# Nanobody mutations against a BrnT family toxin

Target, a BrnT family toxin from Pseudomonadota: MDNYLYNHSMRSTFTLTWDEAKRQKTINDRGIDFSDAAIVFAGPTFEFEDVRQHYGECRLICFGLLAGRMVAIGYVQRGEKRHIFSMRKANEREITRYQEQLG

Starting nanobody, numbered sequentially along the chain: QVQLVETGGGLVQAGGSLRLSCAASGRTFSRYAIAWFRQAPGTEREFVALIFGAGLAYYADSVKGRFVISRDNDKNMAYLQMNSLKSEDTAIYYCGAARGFSTNVDRAPKYVDYWGQGTQVTVSS

The predicted pose of the binder on its target:
Amino acid sequence: MDNYLYNHSMRSTFTLTWDEAKRQKTINDRGIDFSDAAIVFAGPTFEFEDVRQHYGECRLICFGLLAGRMVAIGYVQRGEKRHIFSMRKANEREITRYQEQLG
Amino acid sequence: QVQLVETGGGLVQAGGSLRLSCAASGRTFSRYAIAWFRQAPGTEREFVALIFGAGLAYYADSVKGRFVISRDNDKNMAYLQMNSLKSEDTAIYYCGAARGFSTNVDRAPKYVDYWGQGTQVTVSS
Repeated sequence: MDNYLYNHSMRSTFTLTWDEAKRQKTINDRGIDFSDAAIVFAGPTFEFEDVRQHYGECRLICFGLLAGRMVAIGYVQRGEKRHIFSMRKANEREITRYQEQLG
Repeated sequence: QVQLVETGGGLVQAGGSLRLSCAASGRTFSRYAIAWFRQAPGTEREFVALIFGAGLAYYADSVKGRFVISRDNDKNMAYLQMNSLKSEDTAIYYCGAARGFSTNVDRAPKYVDYWGQGTQVTVSS
């Protein structure tokens, strides 16, 4: 590793929000709790804006790590609130593509 | 294909302000995150600030509260308002365009798709 400066401040202060029914469904279907997004956001991530449609707001896809496993989080930043609308395991193609950025 | 040109650099007294501009060519500007990096002699490029197409922004700790990044997608412009400047802000400032951004800032310059040529900012005491 060379002489790069570390900058941990890219993590902004925010609170998490979600649709509670969707959180419960995701727990039941995938074993993943939206509340664990806080752990993922506290670690190394790769984020990009989802531009596949015009959503009327900035939708982001965040790849990061939860318990050593790569996950993908869909969220919208609304002021100091980060609204989670999706959280899932990364598939093999995504792991291959993004693992270098995370580690 | 995106070309980026920075303007607005110069000499300024400590405590002063400067506004940098990043002009982009290309049809897909709003699909790119725009980031500012800086480099002082003998150092690596350092992340300063980033703004996604829809306007969500992130800042390095060293500039948070003093710098404001913004963009105007209709004009293909991004801006860095730099206030309360310090001598340690002296550097060449580069704008870059990227599809995504790593929060591991050691890797962030590697994933910038297009770089501008840079503009010198010199803060005198």

All structures and binding effects here are computed predictions, not experimental measurements.

## F52L

Binder Phe52, in CDR2, lies against the target's Glu47, Phe48 and Leu60. When it comes to F52L, predicted binding gets better, and this variant becomes the working design.

Leu52 only grazes target Glu49, Cys58 and Leu60, and the nanobody repositions. Binder Phe101 trades target Met10 for Glu47 and Leu60, and binder Asn104 gains a hydrogen bond to the target's Gly43 backbone. Binder Leu56 leaves Leu60, and binder Thr103 loses its backbone pairing with target Thr45. The smaller side chain may make room for Phe101.

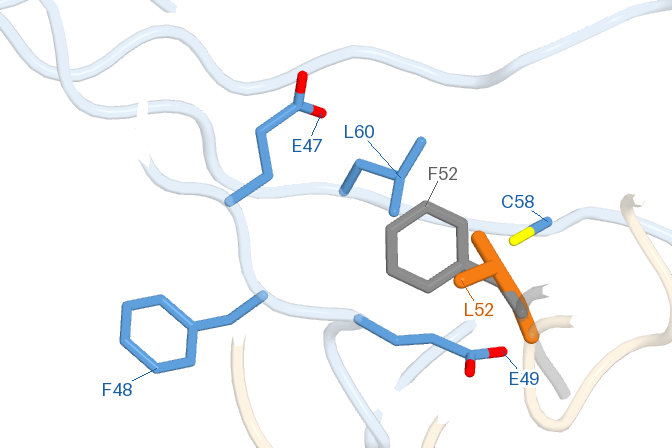
F52L near target Glu47, Phe48, Glu49, Cys58 and Leu60, with the old side chain gray, the new one orange and target residues blue. The close-ups each come from a single predicted structure, whose polar contacts are dashed; the text counts only contacts that most of the models share.

## Y111H

In CDR3, binder Tyr111 rests on target Phe46 and Gln101 and hydrogen-bonds to the Gln101 backbone. Where Y111H is made, predicted affinity is preserved, and the working design keeps tyrosine.

His111 still meets Phe46 and hydrogen-bonds to Gln101, while binder Tyr58 picks up target Met10. A smaller polar ring seems able to do much the same job.

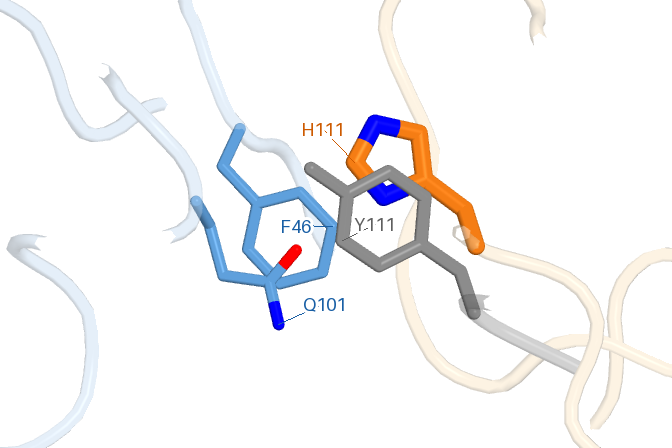
Y111H beside target Phe46 and Gln101.

## F101L

Binder Phe101, also in CDR3, pairs its backbone with that of target Glu47 and sets its ring against Glu47, Phe48 and Leu60. Computed for F101L: far weaker binding to the target. Phenylalanine stays.

The variant has no reliable bound arrangement, so its contacts cannot be read. Leucine is hydrophobic too, which suggests that the site depends on the ring's size or flat shape.

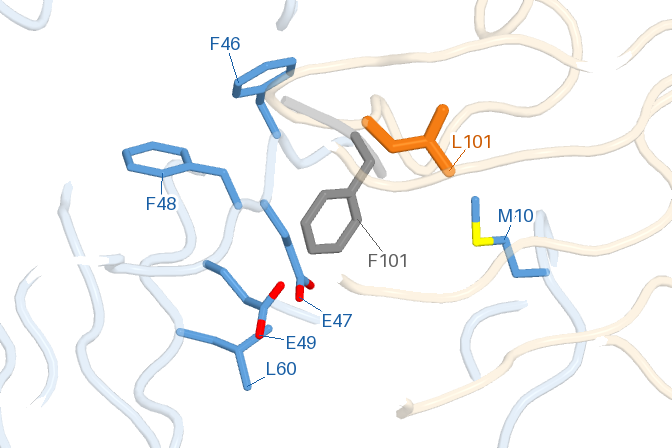
F101L with target Met10, Phe46, Glu47, Phe48, Glu49 and Leu60.

## Y111F

This mutation removes the hydroxyl from binder Tyr111, which touches target Phe46 and Gln101 and hydrogen-bonds to the latter's backbone. With Y111F in place, predicted binding is about the same as for the working design, which is left unchanged.

Phe111 retains both packing contacts without the hydrogen bond. That bond therefore looks dispensable; what tyrosine, histidine and phenylalanine share is a ring against Phe46.

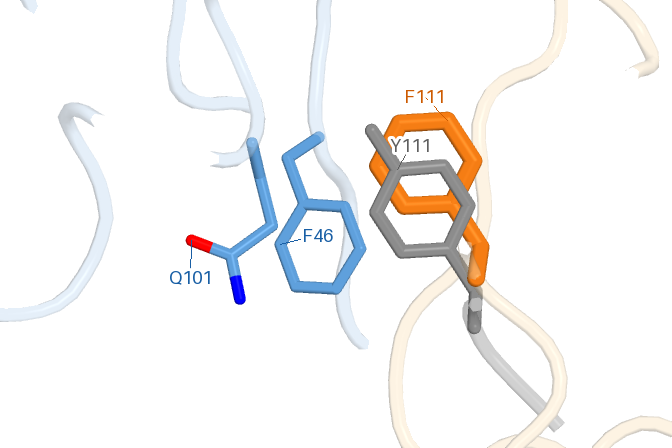
Y111F beside target Phe46 and Gln101.

## F101T

Threonine, short and branched, replaces the binder ring that covers target Glu47, Phe48 and Leu60. When it comes to F101T, modelled binding gets much worse, and the mutation is dropped.

No dependable placement on the target emerges. Threonine could in principle keep the backbone pairing with Glu47, so the missing nonpolar surface is the likelier cause.

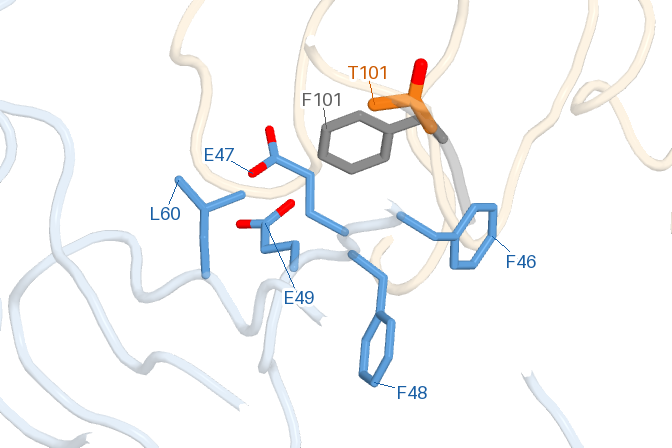
F101T with target Phe46, Glu47, Phe48, Glu49 and Leu60.

## F101N

A polar amide now takes the place of binder Phe101, beside target Glu47, Phe48 and Leu60. Where F101N is made, predicted affinity falls steeply, so the working design retains Phe101.

The docking is again too uncertain to interpret. Asparagine is smaller and costly to remove from water, probably a poor match for a patch lined by phenylalanine and leucine.

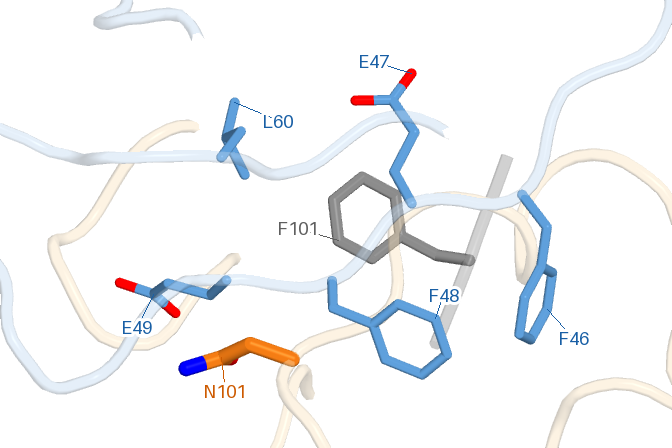
F101N laid onto the earlier design's pose, with target Phe46, Glu47, Phe48, Glu49 and Leu60.

## F101I/T103K

Two binder CDR3 residues change together: Phe101, which contacts target Glu47, Phe48 and Leu60, and Thr103, which hydrogen-bonds to Glu47. Computed for F101I/T103K: weaker binding. Neither mutation is kept.

Ile101 holds the backbone pairing and packing with Glu47 but loses Phe48 and Leu60. Lys103 merely brushes target Met10, Phe41 and Thr45. As the nanobody shifts, binder Ser102 and Asn104 lose hydrogen bonds to the target's Thr45 and Gly43 backbones, while binder Tyr58 and Arg99 reach target Met10 and Phe48, respectively. Losing the ring plausibly contributes, but the two mutations' effects cannot be separated.

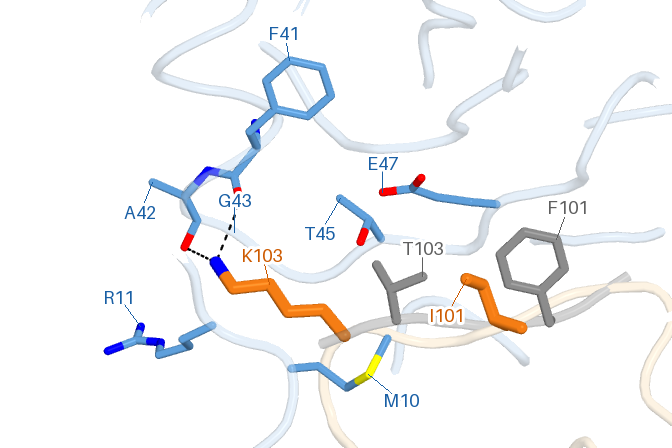
F101I/T103K among target Met10, Arg11, Phe41, Ala42, Gly43, Thr45 and Glu47.

## A54P

Binder Ala54, in CDR2, touches target Cys58 and hydrogen-bonds through its backbone to target Glu49. With A54P in place, predicted binding is weaker than for the working design, and alanine stays.

Pro54 keeps the Cys58 contact and binder Leu52 settles against Glu49, but the hydrogen bond disappears. Proline has no backbone NH to offer a carboxylate, which probably explains the loss.

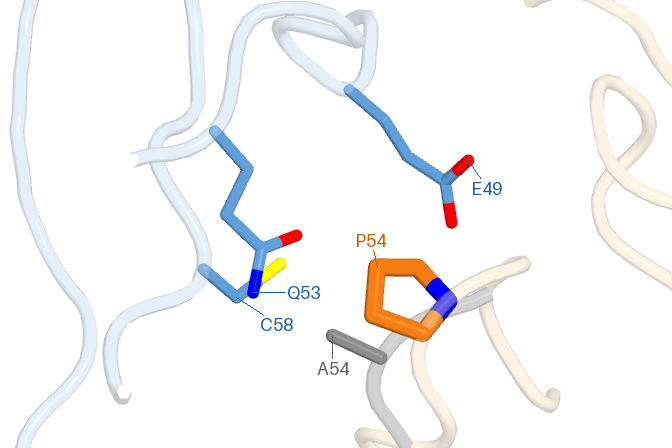
A54P near target Glu49, Gln53 and Cys58.

## Y58L

In the working design, binder Tyr58 of CDR2 makes only a glancing contact with target Leu60. When it comes to Y58L, computed binding gets worse, and the variant is set aside.

Leu58 has no consistent partner on the target. So faint an original contact hardly explains the decline, though tyrosine's reach may matter: in the starting design it meets target Met10 and hydrogen-bonds to target Tyr75 and Arg82.

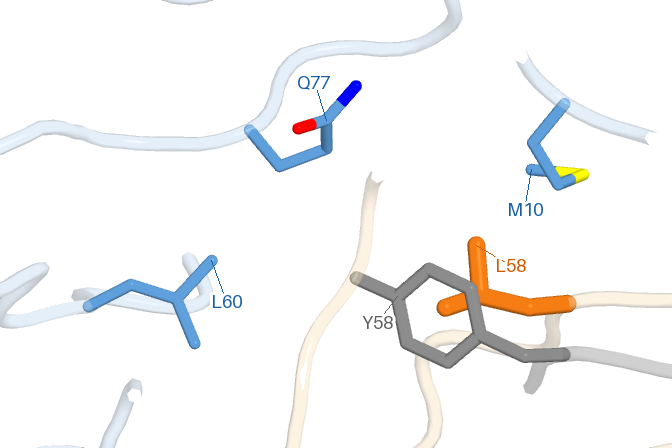
Y58L with target Met10, Leu60 and Gln77.

## G53R

Binder Gly53, in CDR2, forms a backbone hydrogen bond to target Glu49. Where G53R is made, predicted affinity holds steady, and the working design keeps glycine.

Arg53 preserves that bond, and both it and binder Leu52 lie against Glu49 in a shifted pose. No salt bridge appears despite the opposite charges. The backbone seems to be what counts here, with room to spare for a side chain.

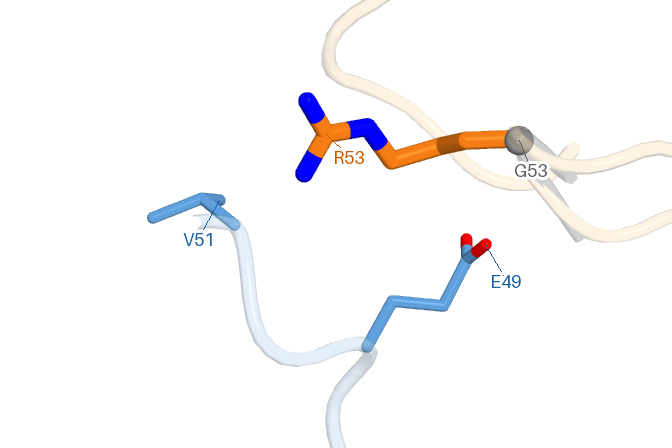
G53R beside target Glu49 and Val51.

## T103N

Binder Thr103, which hydrogen-bonds to target Glu47, now changes on its own. Computed for T103N: tighter binding to the target. The working design becomes F52L/T103N.

Asn103 turns to a target loop, hydrogen-bonding to the backbones of Gly43 and Thr45 and to the Thr45 side chain, and nestling against Pro44 and Thr45. With the pose adjusted, binder Asn104 gives up its bond to Gly43, and binder Arg107 gains one to the target's Gln101 backbone. A compact amide can both donate and accept hydrogen bonds, which likely suits this loop's exposed backbone.

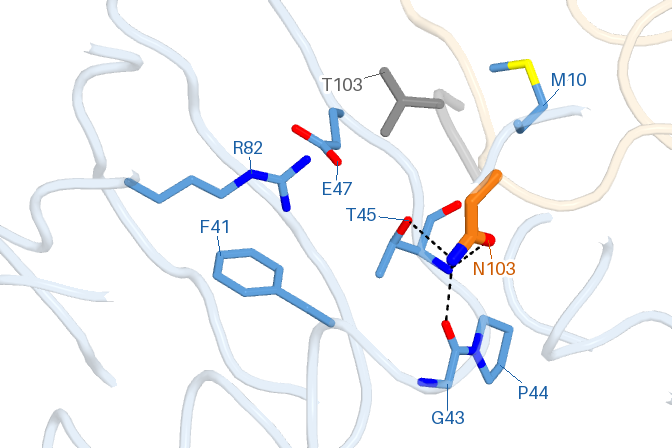
T103N among target Met10, Phe41, Gly43, Pro44, Thr45, Glu47 and Arg82.

## Y58Q

Binder Tyr58, still just skimming target Leu60, is exchanged for flexible, polar glutamine. With Y58Q in place, modelled binding is weaker than for the working design, so tyrosine remains.

The nanobody moves, and Gln58 only brushes target Met10. Since neither a nonpolar nor a polar replacement matches tyrosine, its ring may be important, although the contacts do not show how.

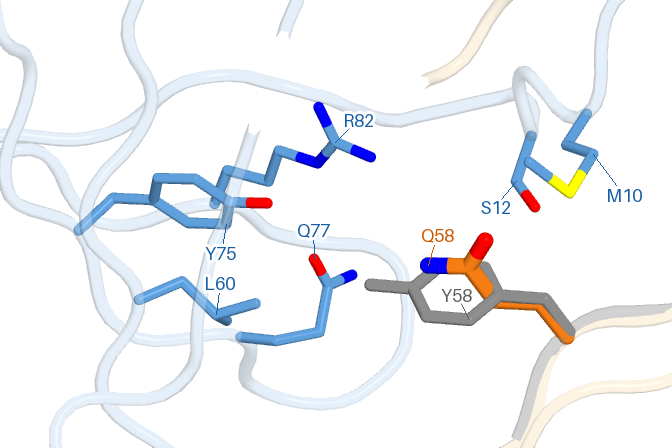
Y58Q with target Met10, Ser12, Leu60, Tyr75, Gln77 and Arg82.

## N103Y

Binder Asn103 hydrogen-bonds to target Gly43 and Thr45 and sits against Pro44. When it comes to N103Y, predicted binding gets worse, and asparagine is retained.

Tyr103 lies instead against target Met10, Arg11 and Glu47, and binder Leu52 gains target Cys58. The hydrogen bonds from position 103 are gone, and the new packing apparently does not make up for them.

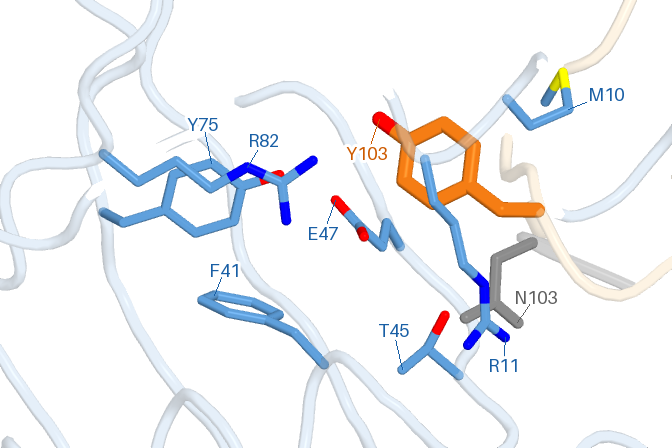
N103Y among target Met10, Arg11, Phe41, Thr45, Glu47, Tyr75 and Arg82.

## V105R

Binder Val105, in CDR3, lightly touches target Asn7, Ser9 and Met10. Where V105R is made, predicted affinity drops sharply. The working design keeps valine.

Arg105 finds no lasting target contact, and binder Asn103 loses its packing with target Pro44. These changes seem small for so large an effect. A long, charged side chain may fit poorly near Met10 and disturb the neighboring part of CDR3.

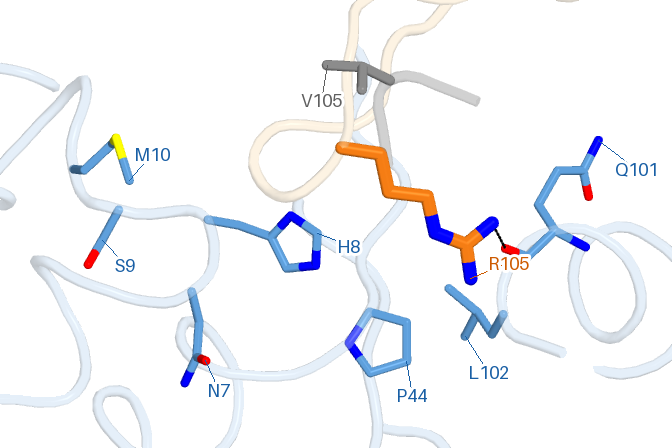
V105R with target Asn7, His8, Ser9, Met10, Pro44, Gln101 and Leu102.

## R107A

Binder Arg107, in CDR3, hydrogen-bonds to the backbone of target Gln101. Computed for R107A: essentially unaltered binding. The mutation is not carried forward.

Ala107 makes no regular contact with the target. The arginine's bond evidently adds little, perhaps because water competes for it and holding a long side chain still has a cost.

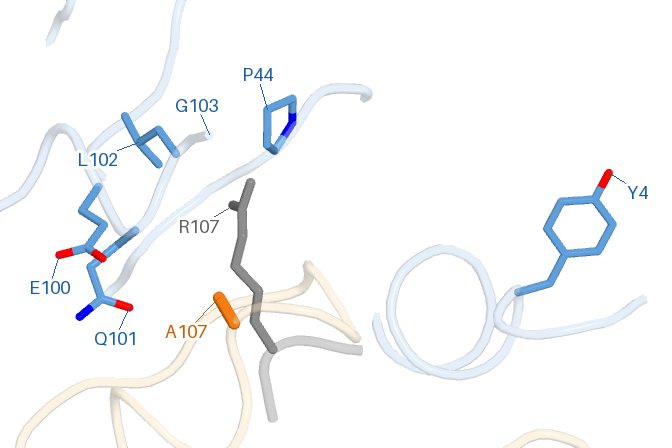
R107A with target Tyr4, Pro44, Glu100, Gln101, Leu102 and Gly103.

## Y59L/A108V

Binder Tyr59, in CDR2, grazes target Ser9, while binder Ala108, in CDR3, has no persistent target contact. With Y59L/A108V in place, predicted binding is stronger than for the working design, and both mutations are adopted.

Leu59 only skims target Asn7 and Ser9, and Val108 still has no regular target partner. The contacts do not explain the gain. An effect on the nanobody's own loops is possible, and neither mutation can be credited alone.

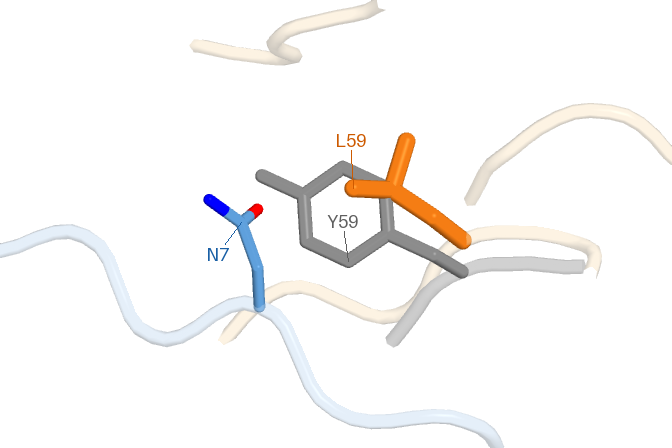
Y59L near target Asn7.

## The resulting design

The best design overall carries F52L/Y59L/T103N/A108V. Its interface is confidently modelled, and it is predicted to bind far better than the starting nanobody.

Sequence: QVQLVETGGGLVQAGGSLRLSCAASGRTFSRYAIAWFRQAPGTEREFVALILGAGLAYLADSVKGRFVISRDNDKNMAYLQMNSLKSEDTAIYYCGAARGFSNNVDRVPKYVDYWGQGTQVTVSS

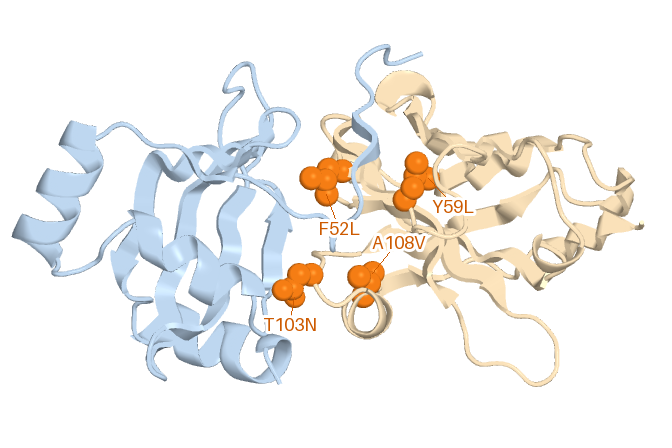
The whole final complex, with the target pale blue, the binder pale orange and side chains that differ from the start as orange spheres.

## What this target wants from a binder

The predictions favor a CDR3 that pairs with the target's strand at Glu47 and hydrogen-bonds to the loop before it. Binder position 101 calls for phenylalanine, which in the final complex contacts target Met10, Glu47 and Leu60. Position 103 does best with asparagine, there bonded to target Phe41, Gly43 and Thr45, with binder Ser102 also holding the Thr45 backbone.

In CDR2, the predictions prefer leucine to phenylalanine at 52, against target Cys58 and Leu60, and favor backbone hydrogen bonds from 53 and 54 to target Glu49. Target Met10 is met by binder Tyr58, Val105 and framework Phe47, with tyrosine preferred at 58 and compact, nonpolar valine at 105. Leu59 and Val108 are favored as a pair, for unclear reasons.

There is latitude at binder position 111, where all three rings tried serve against target Phe46, and at 53 and 107. The predictions argue against smaller, nonaromatic residues at 101, proline at 54, leucine or glutamine at 58, tyrosine at 103 and arginine at 105.